# Designing a minibinder against a PqqD family protein

The target is a PqqD family protein from Bacteroidota.

Target sequence: MNLKWQINPEVLSSKIDEEAILMSFEAESYFGLDPVGSRIWELLSKTPVTADELVVHLMEEYEVNEATCREDVQRFIDDMLAKKLIQQVPVSA

Starting minibinder: SLLEAAQEYLHEYAEEYEDVFARLFRYLRAGDEEAERIFRKFIRAIRKILRAARNGEFEDPEEVEEAVEEVFEALEEAIEELEEEEAQ

Backbone model:
Amino acid sequence: MNLKWQINPEVLSSKIDEEAILMSFEAESYFGLDPVGSRIWELLSKTPVTADELVVHLMEEYEVNEATCREDVQRFIDDMLAKKLIQQVPVSA
Amino acid sequence: SLLEAAQEYLHEYAEEYEDVFARLFRYLRAGDEEAERIFRKFIRAIRKILRAARNGEFEDPEEVEEAVEEVFEALEEAIEELEEEEAQ
Repeated sequence: MNLKWQINPEVLSSKIDEEAILMSFEAESYFGLDPVGSRIWELLSKTPVTADELVVHLMEEYEVNEATCREDVQRFIDDMLAKKLIQQVPVSA
Repeated sequence: SLLEAAQEYLHEYAEEYEDVFARLFRYLRAGDEEAERIFRKFIRAIRKILRAARNGEFEDPEEVEEAVEEVFEALEEAIEELEEEEAQ
């Protein structure tokens, strides 16, 4: 399934060096992203992307095998979705 | 809509105040309890603005921007006070 993911537009972010802080006003919470997570957030912020597309981008920038990268990307997506920081792109009307 | 205006102002002010967030974040990473209180107060204030904008409680976009600006200015002032206390 080629699900596309996008940032939740109600989440505010601020980049801090190579990291980022995410602010969820609905949850009244904040979350920190390490440099890799911050990079994934940047990619999601530019345009909706699939997990496969994230894997391709990350493998171009980091020395990591595909299996490890895919596992990390999926874990990131699952975690961010659980926190309502990203959302699945709605099906076109 | 006034909600869309609020979200646009938030992004603009967050970019303008990047240095404030960087300064605050260093305290948050260190586990500073006052910094956490400051940040939660900021988050709650913004949540109230977003709710008010959603519910049509603002008259126009300028009123929304003034509310957002006030919250960001209060955040900066609180961080400056926190930094002054650390220096003593």

Every structure and outcome here is a computer prediction, with no laboratory measurement behind it.

## Phe42→Trp

What happens to binding if we go with Phe42→Trp? It is predicted to improve. In the binder's second helix, Phe42 only grazes the target's Met23 and Phe25, whereas tryptophan settles against both. Its larger ring probably fills space beside these hydrophobic side chains. This variant becomes the parent sequence, on which further changes are made.

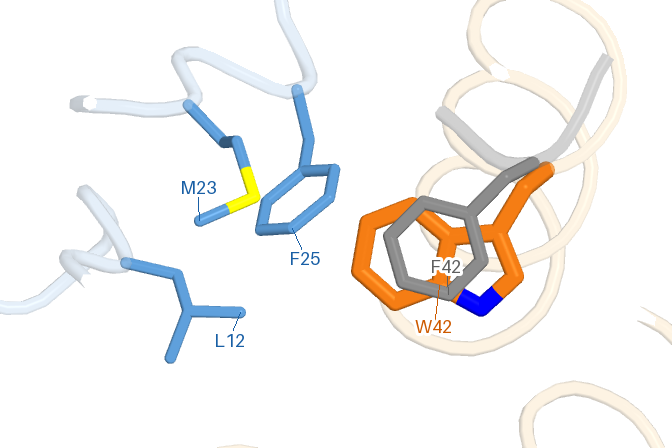
Phe42→Trp beside target Leu12, Met23 and Phe25, with the old side chain gray, the new one orange and the target's residues blue. Throughout, dashed lines are the polar contacts of just the one model drawn; a bond that most other predictions lack is treated as absent in the text.

## Leu28→Ile

How does Leu28→Ile affect binding? It erodes predicted binding, so the parent sequence stays. Both side chains reach from the first helix to target Tyr30. Around them, binder Glu36 stops leaning on Tyr30 and binder Phe39 leaves target Ile21, while other contacts form. This reshuffling offers no clear reason for the loss.

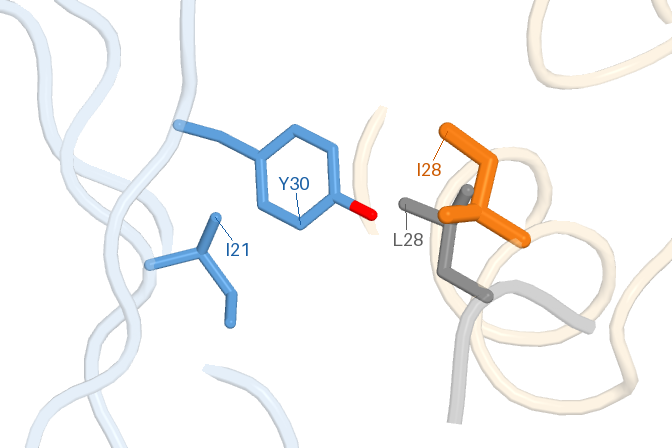
Leu28→Ile with target Ile21 and Tyr30.

## Leu10→Tyr + Glu18→Gln + Arg47→Lys

Would Leu10→Tyr + Glu18→Gln + Arg47→Lys make a stronger or a weaker candidate? Much weaker, by prediction, with no reliable placement on the target. In the parent's first helix, Leu10 lies against target Leu12 and Phe25, and Glu18 brushes target Ser14. Arg47, in the second, forms a salt bridge with target Glu28. Tyrosine might crowd leucine's hydrophobic niche, but the three effects cannot be separated.

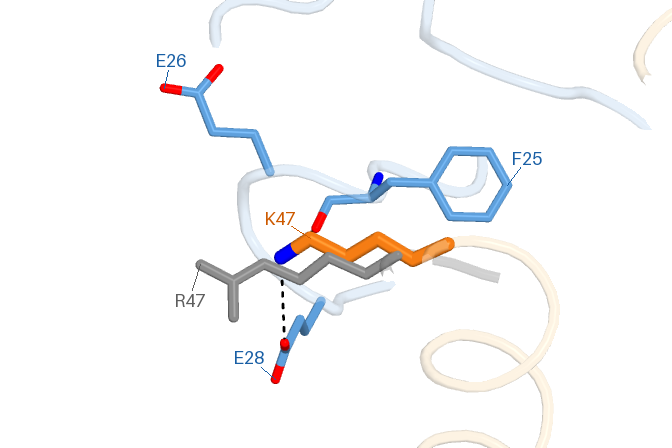
Arg47→Lys with target Phe25, Glu26 and Glu28.

## Phe21→Tyr + Glu36→Arg + Ile46→Gln

Where does predicted affinity go with Phe21→Tyr + Glu36→Arg + Ile46→Gln? It falls sharply, and no trustworthy complex emerges. The parent's Phe21, in the first helix, covers target Ser14 and Met23. In the second, Glu36 hydrogen-bonds to target Tyr30 and Ile46 touches target Phe25. The variant adds polar groups at two hydrophobic contacts and reverses a charge, any of which could be costly.

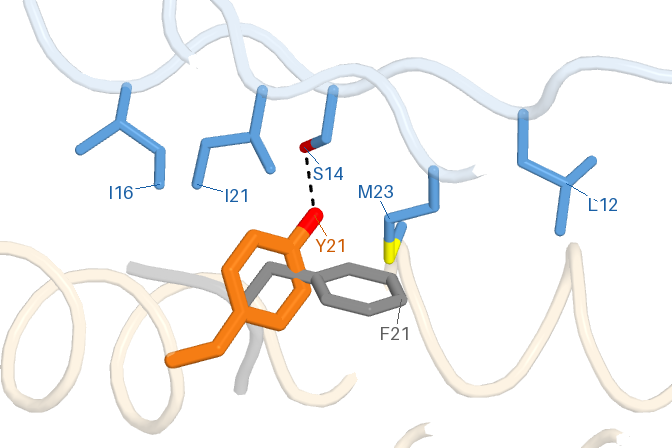
Phe21→Tyr with target Leu12, Ser14, Ile16, Ile21 and Met23.

## Leu50→Met

Does the Leu50→Met variant hold the target more tightly? Seemingly not; its modelled grip loosens greatly. Methionine still meets target Phe25 from the second helix, but binder Trp42 loses that ring and binder Phe39 loses target Ile21, as they pick up target Leu12 and Ser29 respectively. A flexible chain may support the ring less well than leucine does, though the contacts hardly explain so large a drop.

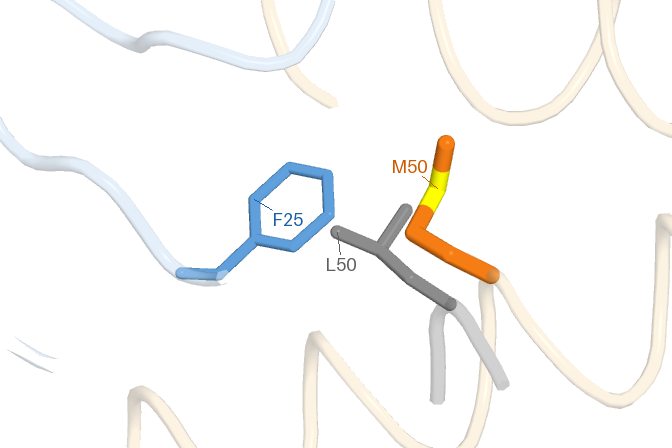
Leu50→Met with target Phe25.

## Phe21→Tyr + Leu50→Ile + Arg51→Gly

True or false: Phe21→Tyr + Leu50→Ile + Arg51→Gly alters binding very little? False; predicted binding deteriorates badly, leaving the binder's position uncertain. The parent's Phe21 meets target Ser14 and Met23, and its Leu50 meets target Phe25. Neighboring Arg51 has no lasting partner on the target, but glycine there could destabilize the second helix. The added hydroxyl and altered branching are equally plausible causes.

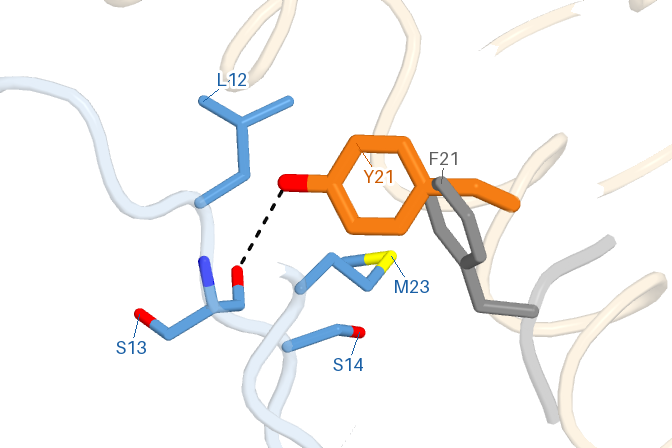
Phe21→Tyr with target Leu12, Ser13, Ser14 and Met23.

## Arg29→Asp

What becomes of binding with Arg29→Asp? It is predicted to get much weaker. Arg29, in the first helix, forms a salt bridge with target Glu19 in the starting design and still skims it in the parent. Aspartate makes no stable contact, and binder Glu36 also lets go of target Tyr30. Putting a negative charge near Glu19 probably replaces attraction with repulsion, so even a light contact can matter.

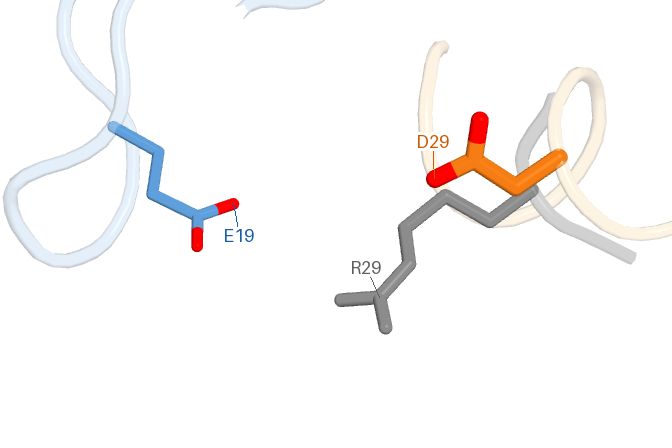
Arg29→Asp with target Glu19.

## Phe25→Asn + Phe39→Tyr

What does Phe25→Asn + Phe39→Tyr do? It severely erodes predicted binding, and no dependable arrangement is found. Binder Phe25, in the first helix, normally covers target Ile16 and Ile21, while Phe39, in the second, spans target Ile21, Met23 and Tyr30. Both changes bring polarity to this hydrophobic strand surface, where burying it is likely unfavorable.

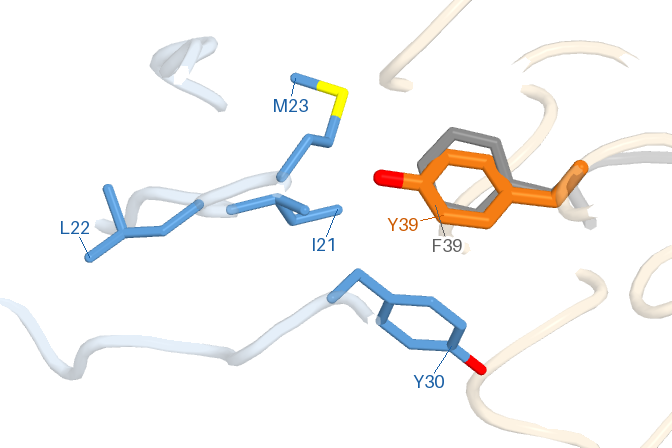
Phe39→Tyr with target Ile21, Leu22, Met23 and Tyr30.

## Gln7→Ser + Phe21→Gly

Is Gln7→Ser + Phe21→Gly a stronger or a weaker candidate? Far weaker, the prediction suggests, with no convincing docked structure. Both sites are in the first helix, where Gln7 only brushes target Pro9 and Glu10. Glycine removes the whole ring that covers target Ser14 and Met23, making it the likelier cause, although it is not tested alone.

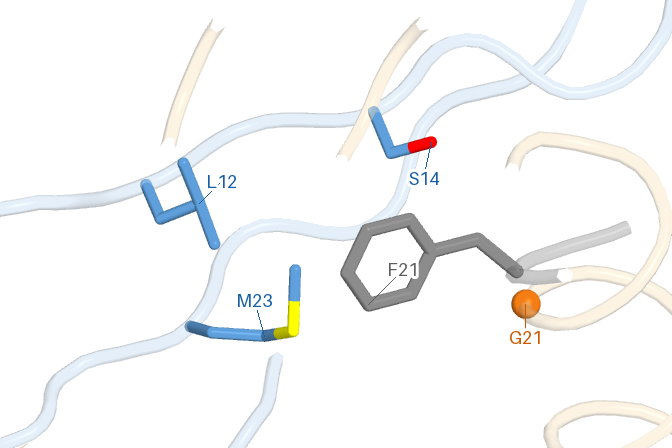
Phe21→Gly with target Leu12, Ser14 and Met23.

## Gln7→Ile + Lys41→Val + Arg47→Lys

How does predicted affinity respond to Gln7→Ile + Lys41→Val + Arg47→Lys? It rises, and all three changes enter the parent sequence. Ile7 rests against target Glu10, which glutamine scarcely reached. Position 41, in the second helix, makes no steady target contact either way. Lys47 keeps arginine's contact with target Phe25 and salt bridge to Glu28, and adds a hydrogen bond to the target's Glu26 backbone.

Elsewhere, binder His11 gains a hydrogen bond to the backbone of target Pro9, and binder Phe25 extends to target Met23 and Tyr30, while binder Glu36 releases Tyr30. A closer fit to the target's loops may explain the gain, but no single change can claim it. Lysine at 47 is evidently tolerated, which shifts suspicion for its earlier failure toward Leu10→Tyr or Glu18→Gln.

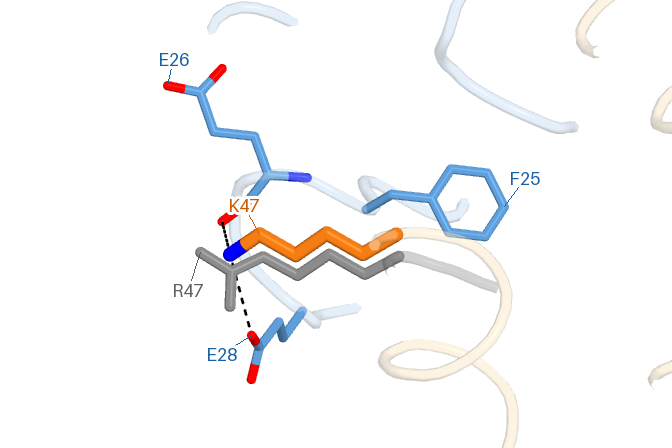
Arg47→Lys with target Phe25, Glu26 and Glu28.

## Phe21→His + Leu28→Trp + Lys47→Asn

Does Phe21→His + Leu28→Trp + Lys47→Asn tighten the hold? Seemingly not; the predicted grip loosens drastically, and the binder cannot be placed with confidence. Histidine is more polar than the ring touching target Met23, tryptophan is far bulkier than the leucine beside target Tyr30, and asparagine lacks the charge that pairs with target Glu28. Each could contribute.

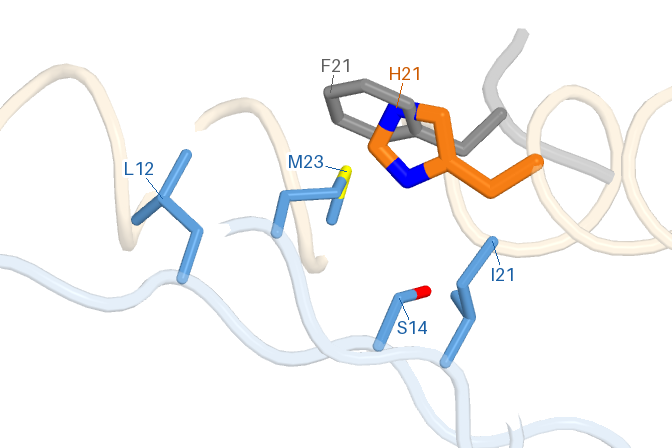
Phe21→His with target Leu12, Ser14, Ile21 and Met23.

## Leu3→Arg + Glu18→Trp + Phe39→Val

True or false: Leu3→Arg + Glu18→Trp + Phe39→Val makes little difference? False; computed binding deteriorates. Early in the first helix, Arg3 turns a glancing contact with target Glu10 into a salt bridge, but Trp18 gives up glutamate's faint contacts with target Ser14 and Lys15. Val39 keeps only target Tyr30, where phenylalanine also reached Met23 and Ser29. The lost packing may outweigh the new charge pair, and the parent stands.

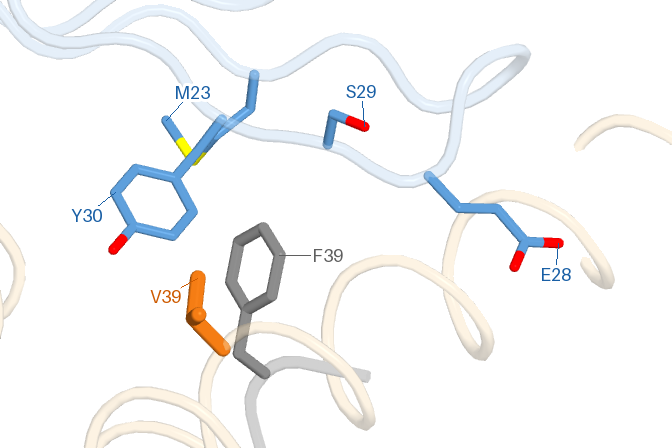
Phe39→Val with target Met23, Glu28, Ser29 and Tyr30.

## Leu10→Val + Ile43→Thr

What happens if we choose Leu10→Val + Ile43→Thr? Nothing really; predicted binding is roughly unchanged, and the parent is kept. Val10 still touches target Leu12 and Phe25, and Thr43, in the second helix, still touches target Phe25 and Glu28. The smaller side chains apparently cover enough of the same surface.

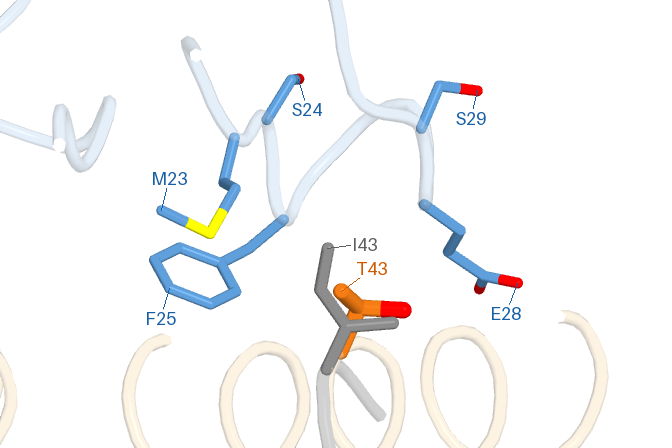
Ile43→Thr with target Met23, Ser24, Phe25, Glu28 and Ser29.

## Glu18→Met + Leu28→Phe + Arg44→Gln

What does Glu18→Met + Leu28→Phe + Arg44→Gln do to binding? It greatly erodes it in the prediction, despite some new contacts. Met18 makes a backbone hydrogen bond with target Ser14, and Phe28 reaches target Ile21 as well as Tyr30. In the second helix, however, Gln44 offers target Glu28 only a hydrogen bond in place of arginine's salt bridge, and binder Lys47 loses its bond to target Glu26. Weaker anchoring at these acidic residues is one plausible explanation.

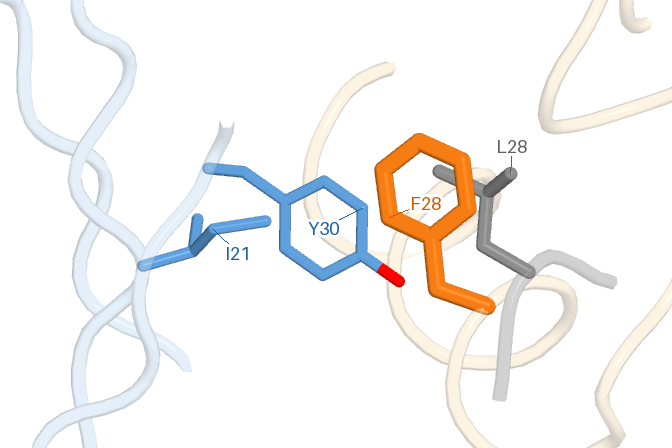
Leu28→Phe with target Ile21 and Tyr30.

## Phe25→Leu + Leu28→Arg

Would Phe25→Leu + Leu28→Arg be a stronger or a weaker candidate? Much weaker, as modelled. Binder Leu25 retains target Ile16 and Ile21 but lacks the ring's reach to Met23 and Tyr30. Arg28 stays against target Tyr30 and adds a hydrogen bond to it. That bond may be poor compensation for shrinking a hydrophobic side chain and bringing a charge alongside.

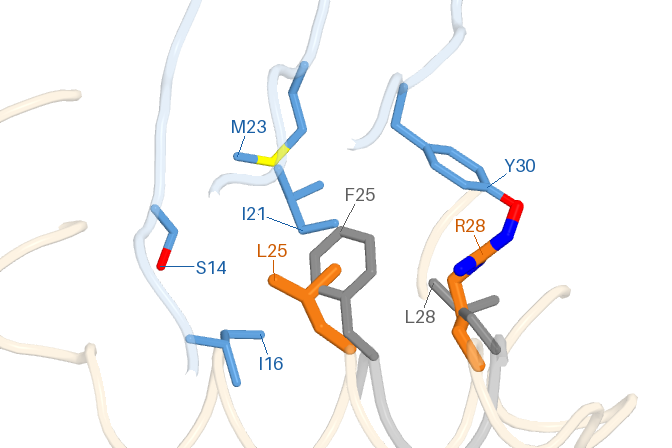
Phe25→Leu + Leu28→Arg with target Ser14, Ile16, Ile21, Met23 and Tyr30.

## Ile7→Lys + Lys47→Gln

Which way does predicted affinity move with Ile7→Lys + Lys47→Gln? It falls steeply, with no credible bound structure. Lysine might seem a natural partner for target Glu10, but it replaces an isoleucine already nestled there. Glutamine, like asparagine before it, cannot keep the salt bridge from binder position 47 to target Glu28. That charge may be important, though neither replacement is tested alone.

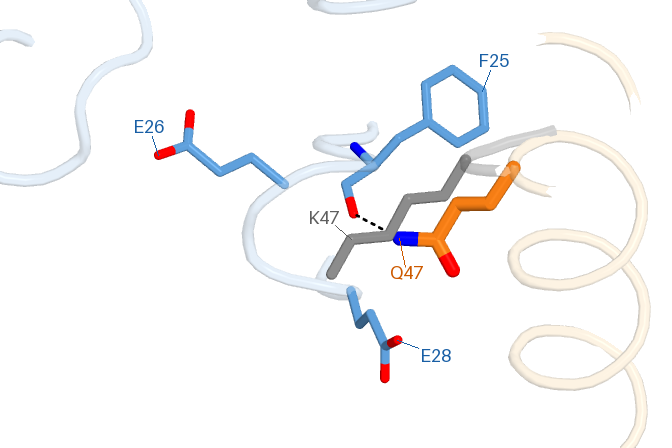
Lys47→Gln with target Phe25, Glu26 and Glu28.

## His11→Trp + Arg44→Phe

Does the His11→Trp + Arg44→Phe variant grip more tightly? Seemingly not; its computed hold is far looser. In the first helix, Trp11 touches target Ile7 but abandons histidine's hydrogen bond to target Pro9 and its contact with Leu12. Phe44 finds no steady partner where arginine paired with target Glu28. Larger hydrophobic rings appear to be poor substitutes for these polar contacts.

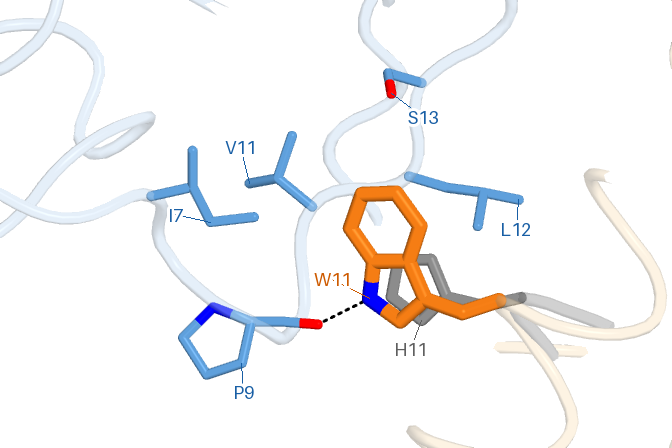
His11→Trp with target Ile7, Pro9, Val11, Leu12 and Ser13.

## Leu28→Ile

True or false: on the present parent sequence, Leu28→Ile changes binding very little? True, according to the prediction, and the parent stays. Isoleucine keeps leucine's contact with target Tyr30, and binder Glu36 regains its hydrogen bond to that tyrosine. The same change is unfavorable in the earlier parent, so its effect seems to depend on the surrounding sequence.

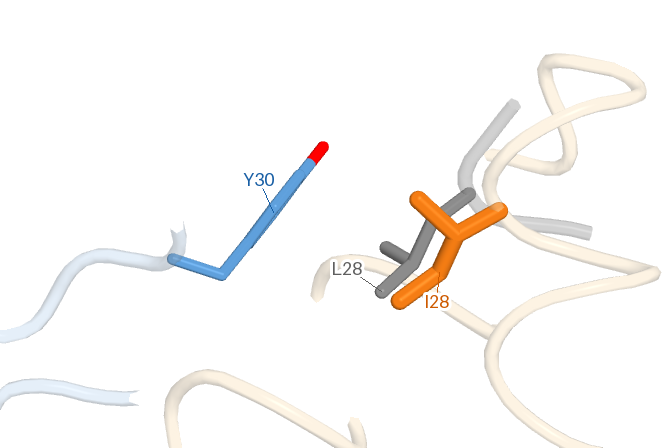
Leu28→Ile with target Tyr30.

## Ala14→Gly + Ile43→Thr

And what happens with Ala14→Gly + Ile43→Thr? Predicted binding improves, and both changes are kept. In the first helix, Gly14 retains only a trace of alanine's contact with target Leu12. Binder Leu10 also leaves Leu12, while binder Phe21 now reaches it. Thr43 keeps target Phe25 but loses Glu28, and binder Lys47 settles against target Glu26.

Smaller side chains may let the helices seat differently. Ile43→Thr brings no gain when paired with Leu10→Val, which hints at a role for glycine, but the pair must share the credit.

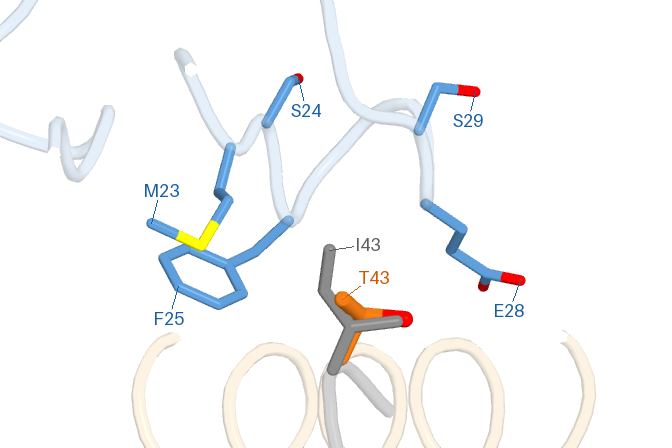
Ile43→Thr with target Met23, Ser24, Phe25, Glu28 and Ser29.

## The resulting design

The best design overall carries Gln7→Ile + Ala14→Gly + Lys41→Val + Phe42→Trp + Ile43→Thr + Arg47→Lys. It is predicted to bind far better than the starting design, with a confidently modelled interface.

Final sequence: SLLEAAIEYLHEYGEEYEDVFARLFRYLRAGDEEAERIFRVWTRAIKKILRAARNGEFEDPEEVEEAVEEVFEALEEAIEELEEEEAQ

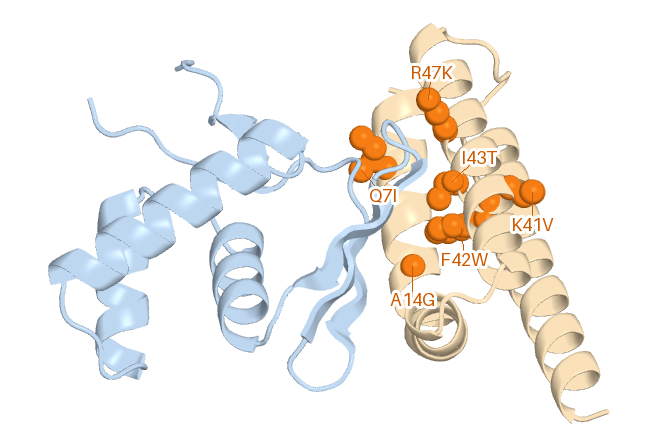
The whole final complex, with the target pale blue, the binder pale orange and the side chains that differ from the start as orange spheres.

## What does this target want from a binder?

The predictions favor broad hydrophobic cover of the target's strands. Binder Phe21, Phe25, Phe39 and Trp42, helped by Leu28, cover target Leu12, Ile16, Ile21, Met23 and Tyr30. Binder Leu10, Trp42, Thr43, Ile46 and Leu50 surround the target's loop residue Phe25. Tryptophan at 42 is the only gain traced to a single change.

Around this core, the predictions favor positive charges at binder positions 44 and 47 for target Glu28, with Arg54 facing target Glu10 and Arg29 retained near target Glu19. Binder His11 and Glu36 supply hydrogen bonds to the target's Pro9 backbone and Tyr30, and Ile7 fits against target Pro9 and Glu10. Small side chains are accommodated at binder positions 14 and 43.

On the binder, they argue against aspartate at 29 and methionine at 50, each costly on its own. They also disfavor smaller or more polar replacements for the phenylalanines at 21, 25 and 39, and loss of charge at 44 or 47, although that evidence comes only from combined changes.